Biochemist: The target is a Paenibacillus LytTR family DNA-binding domain-containing protein, possibly just one domain of it: MHMVVLDRNGNPCVIQVRDVLLMMTMKHGPEFVTGEGSYRLPITAAQLLQAFESYGFEQVDRNVIANLNKAVSFDPMARKLYYDEEGANRGGLYATVSGANSYKVSHLIRESESEKQDYYAAAKSGESRGCCSWSEMSLPA

The starting minibinder is: QNKIQEYYNLINEVNSLLDKILKGEYSKKEAKRLFKGYKKKMLKAIKEIEKAEKSKELLEIKIRFLGQIEVLKEILA

Structure prediction before any mutation:
């Protein structure tokens, strides 16, 4: 599915929904994050989520809708969902996942990480955050 | 069927309008007039889709119309 959206400069462009890695719900409408950049559209995330469910989009945190068909791994201790084969790297793109939504991504846990989570996760108190964090957020234009 | 094709034709017409606006082929006043005409057609189509039996294809078409409306509103504001 092709969509007309706005880039960061407010210029119209066309994206493929299947290339969207995650959507963040924003005050002005969702932000679409792809490997090529970030885009926006001022319509409700609820309308988008209903249309995009068949593409593998799921709400995983308060303000985060992740493409689970594009995700490659989930770190259950950090509650971060990654989109590259090497897992997290410095500045790598990730989506946050709330504790309540972790069941939606448990199939992306590697067996060794799952065992570590069971062993080391005792007494971990972490409040899920409602947004993605990318420490070096310069995306190619 | 024929309605779905009419919706795709409207999507393509609106995409063509958007492309011509970006190329500077219209004054802002004329672009707003053309948008107003297409917006009426797109809103009518959205209402028809909302009354129709739900399907993935119709829902996607609805979202494409909503996206076109909001993008055109933004660039013609």
């Amino acid at each position: 599915m092709h969509m007309v959206v706005l880039d960061r400069n407010g210029n119209p462009c066309v994206i493929q929904v299947r290339d969207v890695l995650l959507m963040m719900t924003m005050k002005h409408g969702p932000e679409f994050v792809t490997g090529e950049g970030s885009y926006r559209l001022p319509i409700t995330a609820a309308q988008l989520l209903q249309a995009f469910e068949s593409y593998g989009f799921e709400q995983v945190d308060r303000n985060v809708i992740a493409n689970l068909n594009k995700a490659v791994s989930f770190d259950p201790m950090a509650r971060k969902l990654y989109y590259d084969e090497e897992g997290a790297n410095r500045g790598g793109l990730y989506a946050t996942v709330s504790g309540a939504n972790s069941y939606k991504v448990s199939h992306l846990i590697r067996e060794s990480e799952s065992e570590k989570q069971d062993y080391y996760a005792a007494a971990k108190s972490g409040e899920s955050r409602g947004c993605c964090s990318w420490s070096e957020m310069s995306l190619p234009a | 069927q024929n309605k779905i094709q009419e919706y795709y034709n409207l999507i393509n017409e609106v995409n063509s309008l958007l492309d011509k606006i970006l190329k500077g082929e219209y004054s802002k006043k004329e672009a707003k007039r053309l948008f107003k005409g297409y917006k009426k057609k797109m809103l009518k189509a959205i209402k028809e889709i909302e009354k129709a039996e739900k399907s993935k294809e119709l829902l996607e078409i609805k979202i494409r119309f909503l996206g076109q409306i909001e993008v055109l509103k933004e660039i013609l504001a």

Where do they meet?

Structural biologist: The binder's third helix lies across the target's N-terminal residues, its R40 to I43 stretch and its helix from Q47 to Y55. The binder's first helix reaches target P12. All structures and outcomes here are computed predictions, and real binding may differ.

Biochemist: The first step changes G to K at position 67 and E to Q at position 74. G67 grazes target V4 and L41; E74 touches target L6 and forms a salt bridge with R40. Better or worse?

Structural biologist: Far worse in the prediction, with no reliable binding arrangement. Lysine may crowd a tight spot, and glutamine gives up the charge pair, but their effects can't be separated.

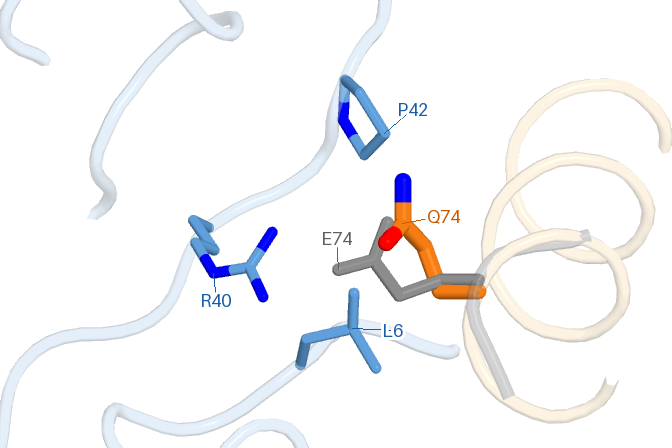
E to Q at position 74, overlaid on the earlier pose near target L6 and R40, with the old side chain gray, the new orange and target residues blue. Each close-up shows one of several predicted models, with close polar atoms joined by dashes; some don't hold up in repeat predictions, and the text doesn't count them.

Biochemist: K to Q at position 56, where lysine touches and hydrogen bonds to target S54: gain, loss or wash?

Structural biologist: A predicted gain, so we keep it. Glutamine holds the S54 bond and adds one to the target's A51 backbone, probably because its amide suits both partners.

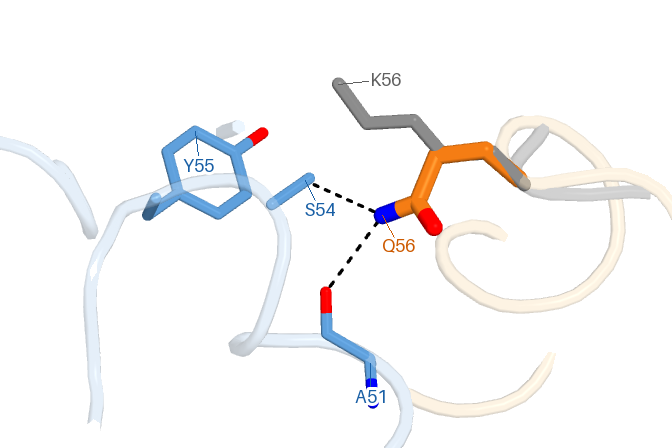
K to Q at position 56, near target A51 and S54.

Biochemist: Now Q to V at position 56, E to Y at position 60 and I to S at position 63. Q56 makes those bonds, E60 touches target M1 and hydrogen bonds to Y55, and I63 meets target M3, L48 and A51. Is binding lost?

Structural biologist: Yes, predicted binding falls sharply, and the model can't place the binder with confidence. Valine's side chain can't hydrogen bond and serine is polar for that greasy patch, though no change is isolated.

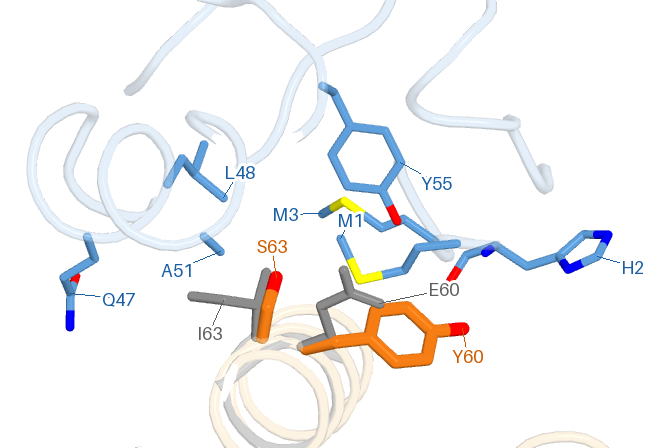
E to Y at position 60 and I to S at position 63, overlaid near target M1, L48 and Y55.

Biochemist: Take E to Q at position 60, L to Q at position 66 and E to K at position 70. E60 bonds to target Y55, L66 touches target I43, and E70 touches target P42 and I43. Better or worse?

Structural biologist: Much worse, computationally, with no convincing complex. Removing a hydrophobic contact and two negative charges together leaves the cause open.

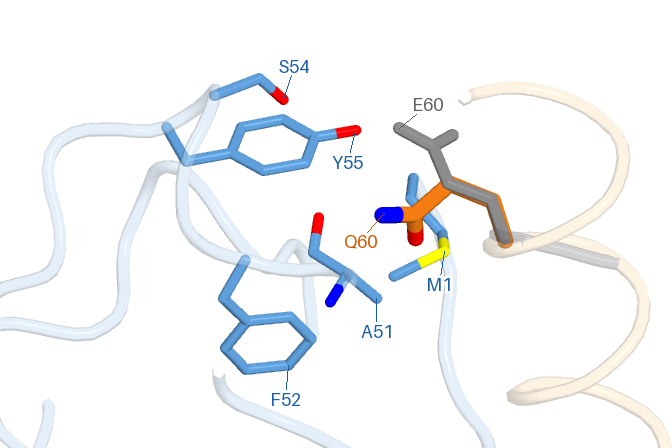
E to Q at position 60, overlaid near target M1 and Y55.

Biochemist: Try Q to N at position 56, E to N at position 60 and R to Q at position 64. The first two bond to the target helix; R64 touches target M1 and bonds to H2's backbone. Gain, loss or wash?

Structural biologist: A large predicted loss, with the binder's placement uncertain. All three side chains shorten, so they may fall short of their partners.

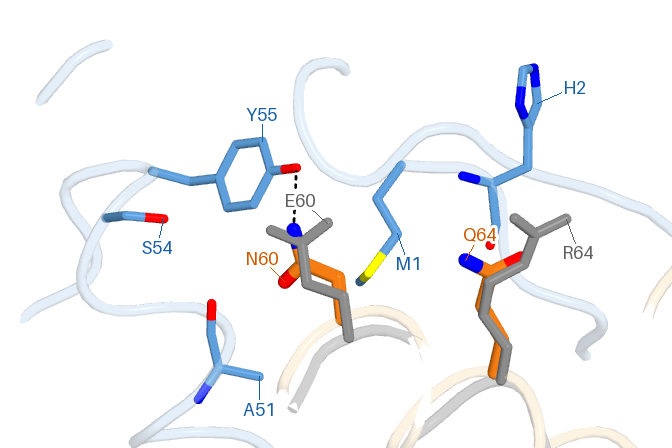
E to N at position 60 and R to Q at position 64, near target M1, H2 and Y55.

Biochemist: Pair R to Q at position 64, again beside target M1 and H2, with G to A at position 67, which skims target V4 and L41. Is binding lost?

Structural biologist: No, it's predicted to improve, and both changes stay. Q64 still touches M1 without the H2 bond, and A67 rests on L41. Alanine plausibly fills a small gap and steadies the helix, but the credit belongs to the pair.

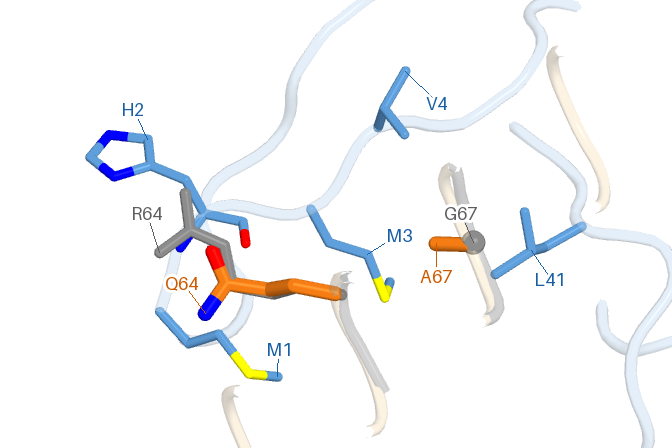
R to Q at position 64 and G to A at position 67, near target M1 and L41.

Biochemist: L59 lies against target Q50 and A51. Does L to F at position 59 leave binding better or worse than the best design so far?

Structural biologist: Far worse, by prediction. Phenylalanine touches the same residues, so the contacts don't explain it. Perhaps its rigid ring fits poorly against that helix.

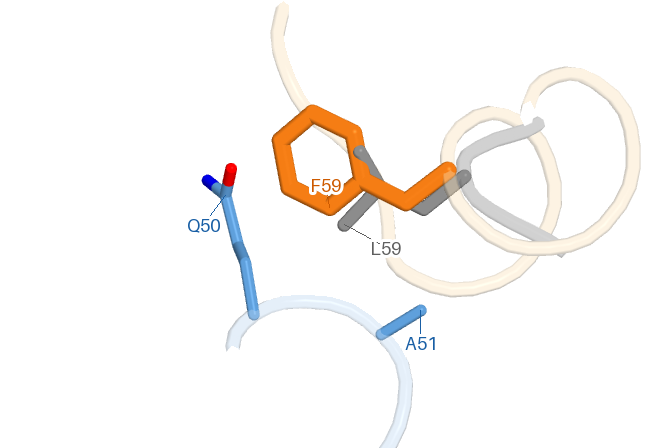
L to F at position 59, near target Q50 and A51.

Biochemist: A quick check on Q to K at position 64, where glutamine touches target M1: gain, loss or wash?

Structural biologist: A predicted wash, so Q64 stays. Lysine touches M1 and restores the bond to the target's H2 backbone, suggesting that bond adds little.

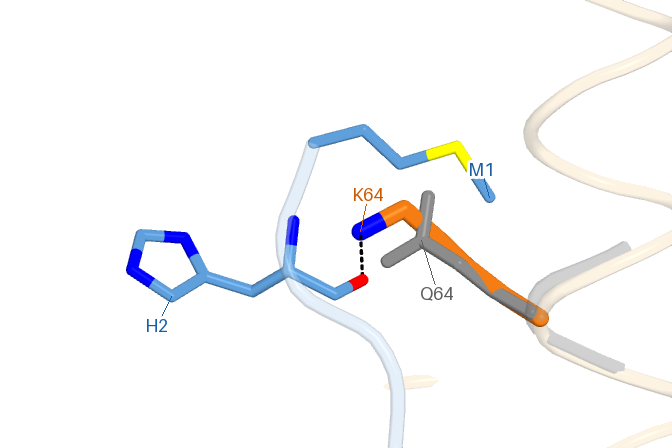
Q to K at position 64, near target M1 and H2.

Biochemist: Combine L to F at position 59, beside target Q50 and A51, with E to Y at position 74, which touches target L6 and pairs with R40. Is binding lost?

Structural biologist: Yes, a steep decline is expected. F59 keeps its neighbors, while Y74 touches target L6 and G10 and hydrogen bonds to R40. Given its earlier showing, F59 could account for the drop.

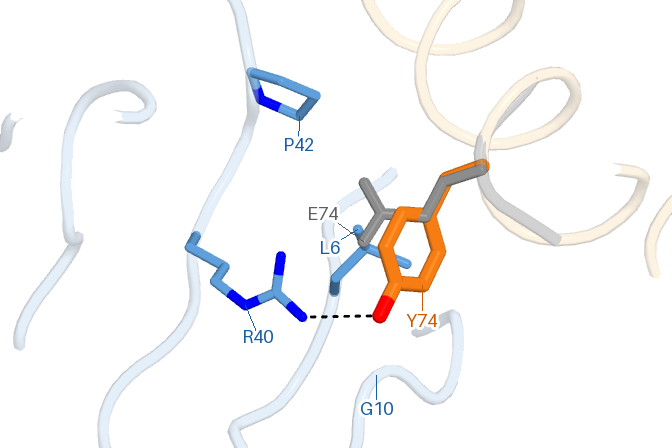
E to Y at position 74, near target L6, G10 and R40.

Biochemist: Next come L to I at position 18, M to Q at position 42 and I to A at position 63. L18 touches target P12, binder M42 has no consistent target contact, and I63 now touches target L48. Better or worse?

Structural biologist: Predicted to be far worse, without a trustworthy complex. Altered packing within the binder could matter as much as the interface, and no single change can be blamed.

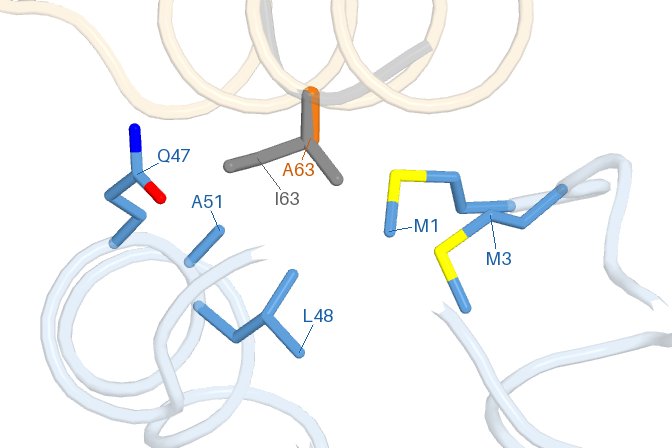
I to A at position 63, overlaid near target M3 and L48.

Biochemist: And E to Y at position 74 alone, replacing the glutamate against target L6 and R40? Gain, loss or wash?

Structural biologist: A wash in the model, so E74 remains. Tyrosine keeps L6, reaches target G10 and hydrogen bonds to R40, which may offset the missing salt bridge. That points to F59 in the earlier pair.

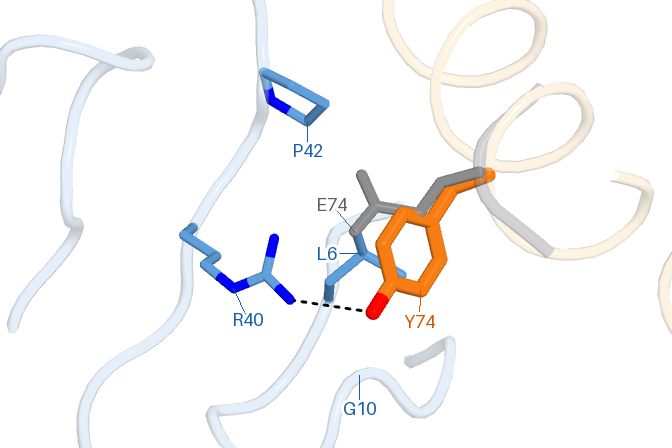
E to Y at position 74, beside target L6, G10 and R40.

Biochemist: Consider Q to M at position 1, which has no regular target contact, and L to F at position 59, against target Q50 and A51. Is binding lost?

Structural biologist: Yes, predicted binding drops heavily. The new methionine makes no lasting contact, and F59 keeps its partners, but binder Q56 loses its bond to target S54. The ring may be disturbing its neighbors.

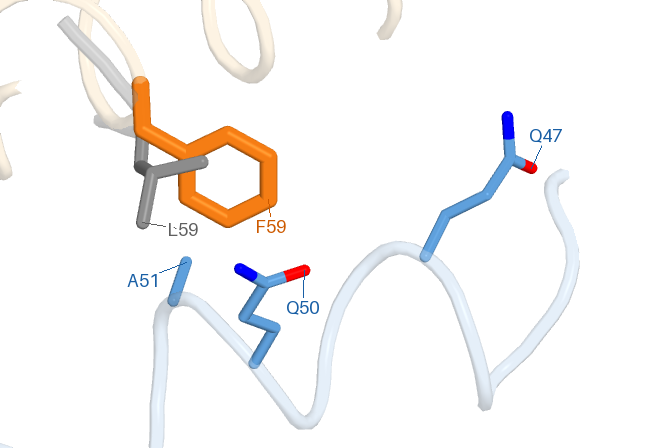
L to F at position 59, beside target Q47, Q50 and A51.

Biochemist: Is Q to G at position 64, where glutamine rests on target M1, better or worse?

Structural biologist: Far worse in the prediction, with no dependable docking. Glycine removes the side chain that covers M1 and probably loosens the helix too.

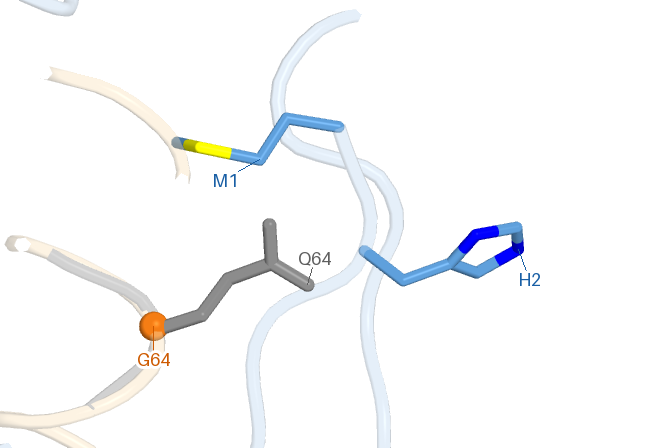
Q to G at position 64, overlaid near target M1 and H2.

Biochemist: E60 touches target M1 and Y55, hydrogen bonding to the latter. E to G at position 60: gain, loss or wash?

Structural biologist: A predicted loss. Glycine only brushes target M1 and A51, the Y55 bond disappears, and binder Q56 lets go of target S54. Glutamate seems to support this whole polar cluster.

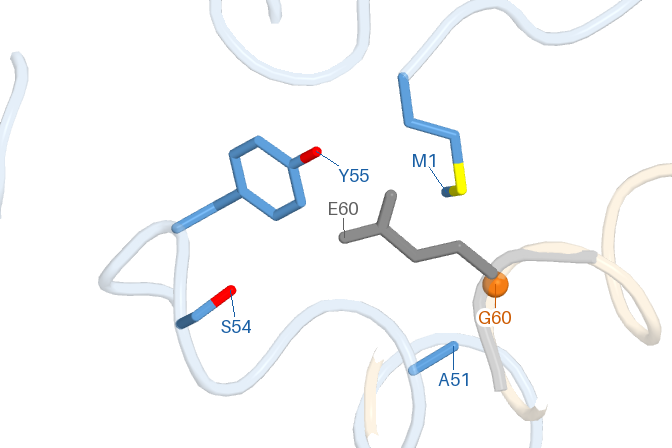
E to G at position 60, near target M1 and Y55.

Biochemist: Take D to K at position 19, which lacks a stable target contact, with L to F at position 59, on target Q50 and A51. Is binding lost?

Structural biologist: Yes, the computed decline is large. K19 finds no steady partner and F59 keeps the same ones. Phenylalanine is again the likely cause.

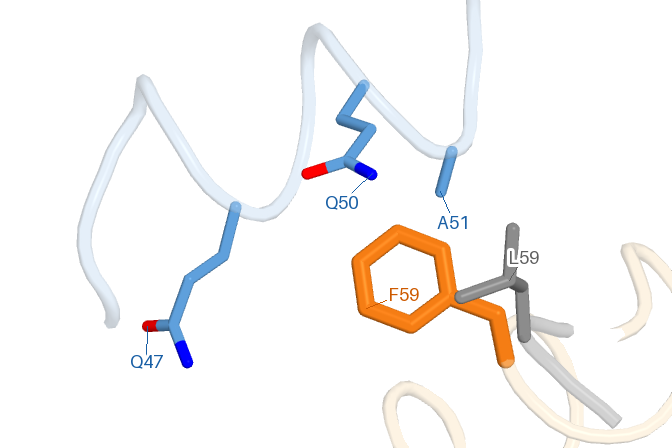
L to F at position 59, facing target Q50 and A51.

Biochemist: What about L to W at position 18 and Q to T at position 64, which touch target P12 and M1 respectively? Better or worse?

Structural biologist: Worse, the model predicts. W18 still meets P12, but binder L22 and V71 lose it, and T64 hardly reaches target M1 and H2. Tryptophan may displace its neighbors, or threonine may be too short.

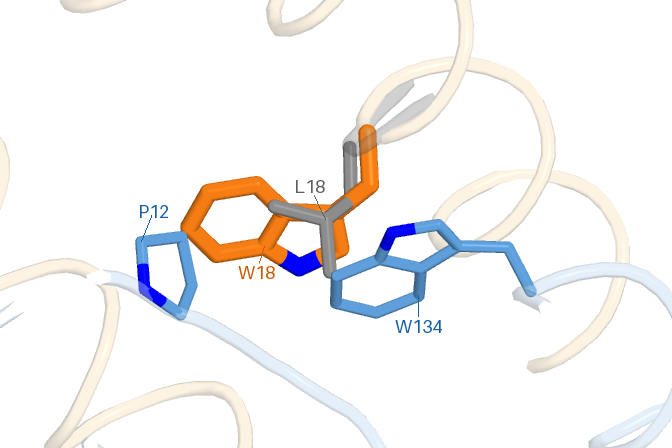
L to W at position 18, with the old binder overlaid on the new pose, near target P12 and W134.

Biochemist: Now I to A at position 63, F to L at position 65 and E to G at position 70. I63 touches target L48, F65 has no steady target partner, and E70 lies on target P42 and I43. Gain, loss or wash?

Structural biologist: A predicted gain, and all three carry forward. A63 meets target M1, L65 has no steady contact, and G70 just skims P42 and I43. Binder L66 gains target Q47, and A67 gains target M3. Smaller side chains may let the helix settle differently, though none earns individual credit.

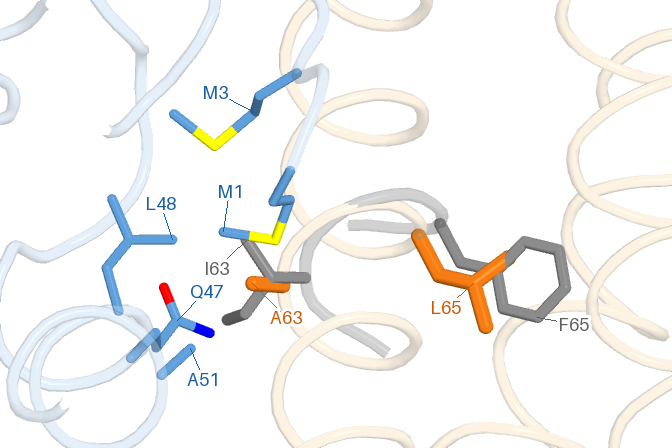
I to A at position 63 and F to L at position 65, near target M1, M3 and L48.

Biochemist: Then Q to K at position 56, A to S at position 67 and G to E at position 70. Q56 bonds to target A51 and S54, A67 touches target M3 and L41, and G70 skims target P42 and I43. Is binding lost?

Structural biologist: Yes, it's predicted to weaken. S67 adds a bond to the target's V4 backbone and E70 rests on P42 and I43 again, but K56 lacks both hydrogen bonds. That fits the earlier preference for glutamine, although the other changes may contribute.

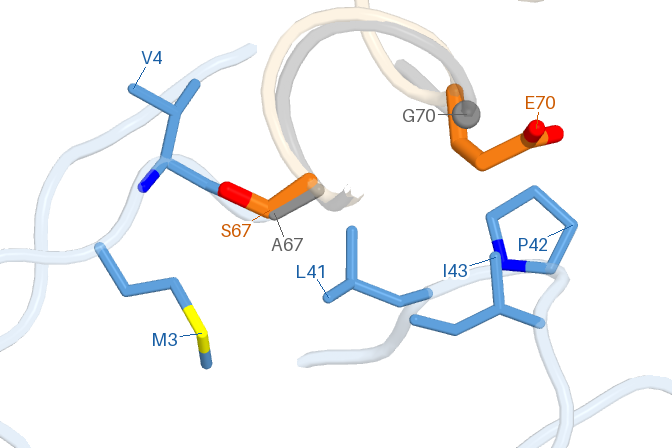
A to S at position 67 and G to E at position 70, near target V4, L41 and I43.

Biochemist: Is A to E at position 67, where alanine sits against target M3 and L41, better or worse?

Structural biologist: Far worse by prediction, with no credible bound arrangement. Glutamate probably forces bulk and charge into a tight hydrophobic spot, as lysine may have done.

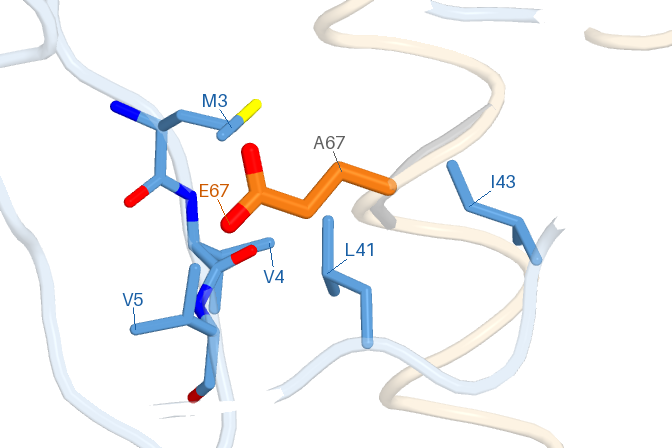
A to E at position 67, overlaid near target M3, V4 and L41.

Biochemist: Which design comes out best overall?

Structural biologist: The one carrying Q56, A63, Q64, L65, A67 and G70, predicted to bind far better than the start, with a confidently modelled interface: QNKIQEYYNLINEVNSLLDKILKGEYSKKEAKRLFKGYKKKMLKAIKEIEKAEKSQELLEIKAQLLAQIGVLKEILA

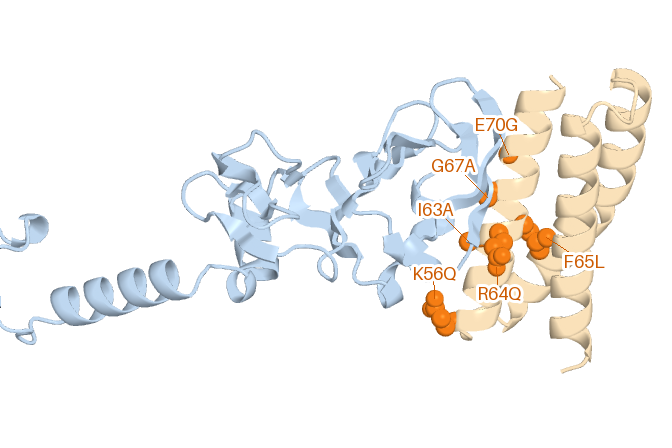
The final complex, with target pale blue, binder pale orange and side chains that differ from the start as orange spheres.

Biochemist: So what does this target want?

Structural biologist: The predictions favor a helix with a compact middle and longer polar side chains around it. On the binder, they favor glutamine at 56 for target A51 and S54, leucine at 59 against Q50 and A51, and glutamate at 60 for Y55. Position 64 needs reach toward target M1, from glutamine or lysine. Position 67 should stay small and nonpolar against target M3 and L41, while small residues at 63 and 70 are supported only as a set with L65.

Position 74 accepts glutamate or tyrosine facing target R40. Binder L18, L22, V71 and I75 surround target P12, though the last three were never varied. The predictions argue against phenylalanine at 59, glycine at 60 or 64, and long charged side chains at 67.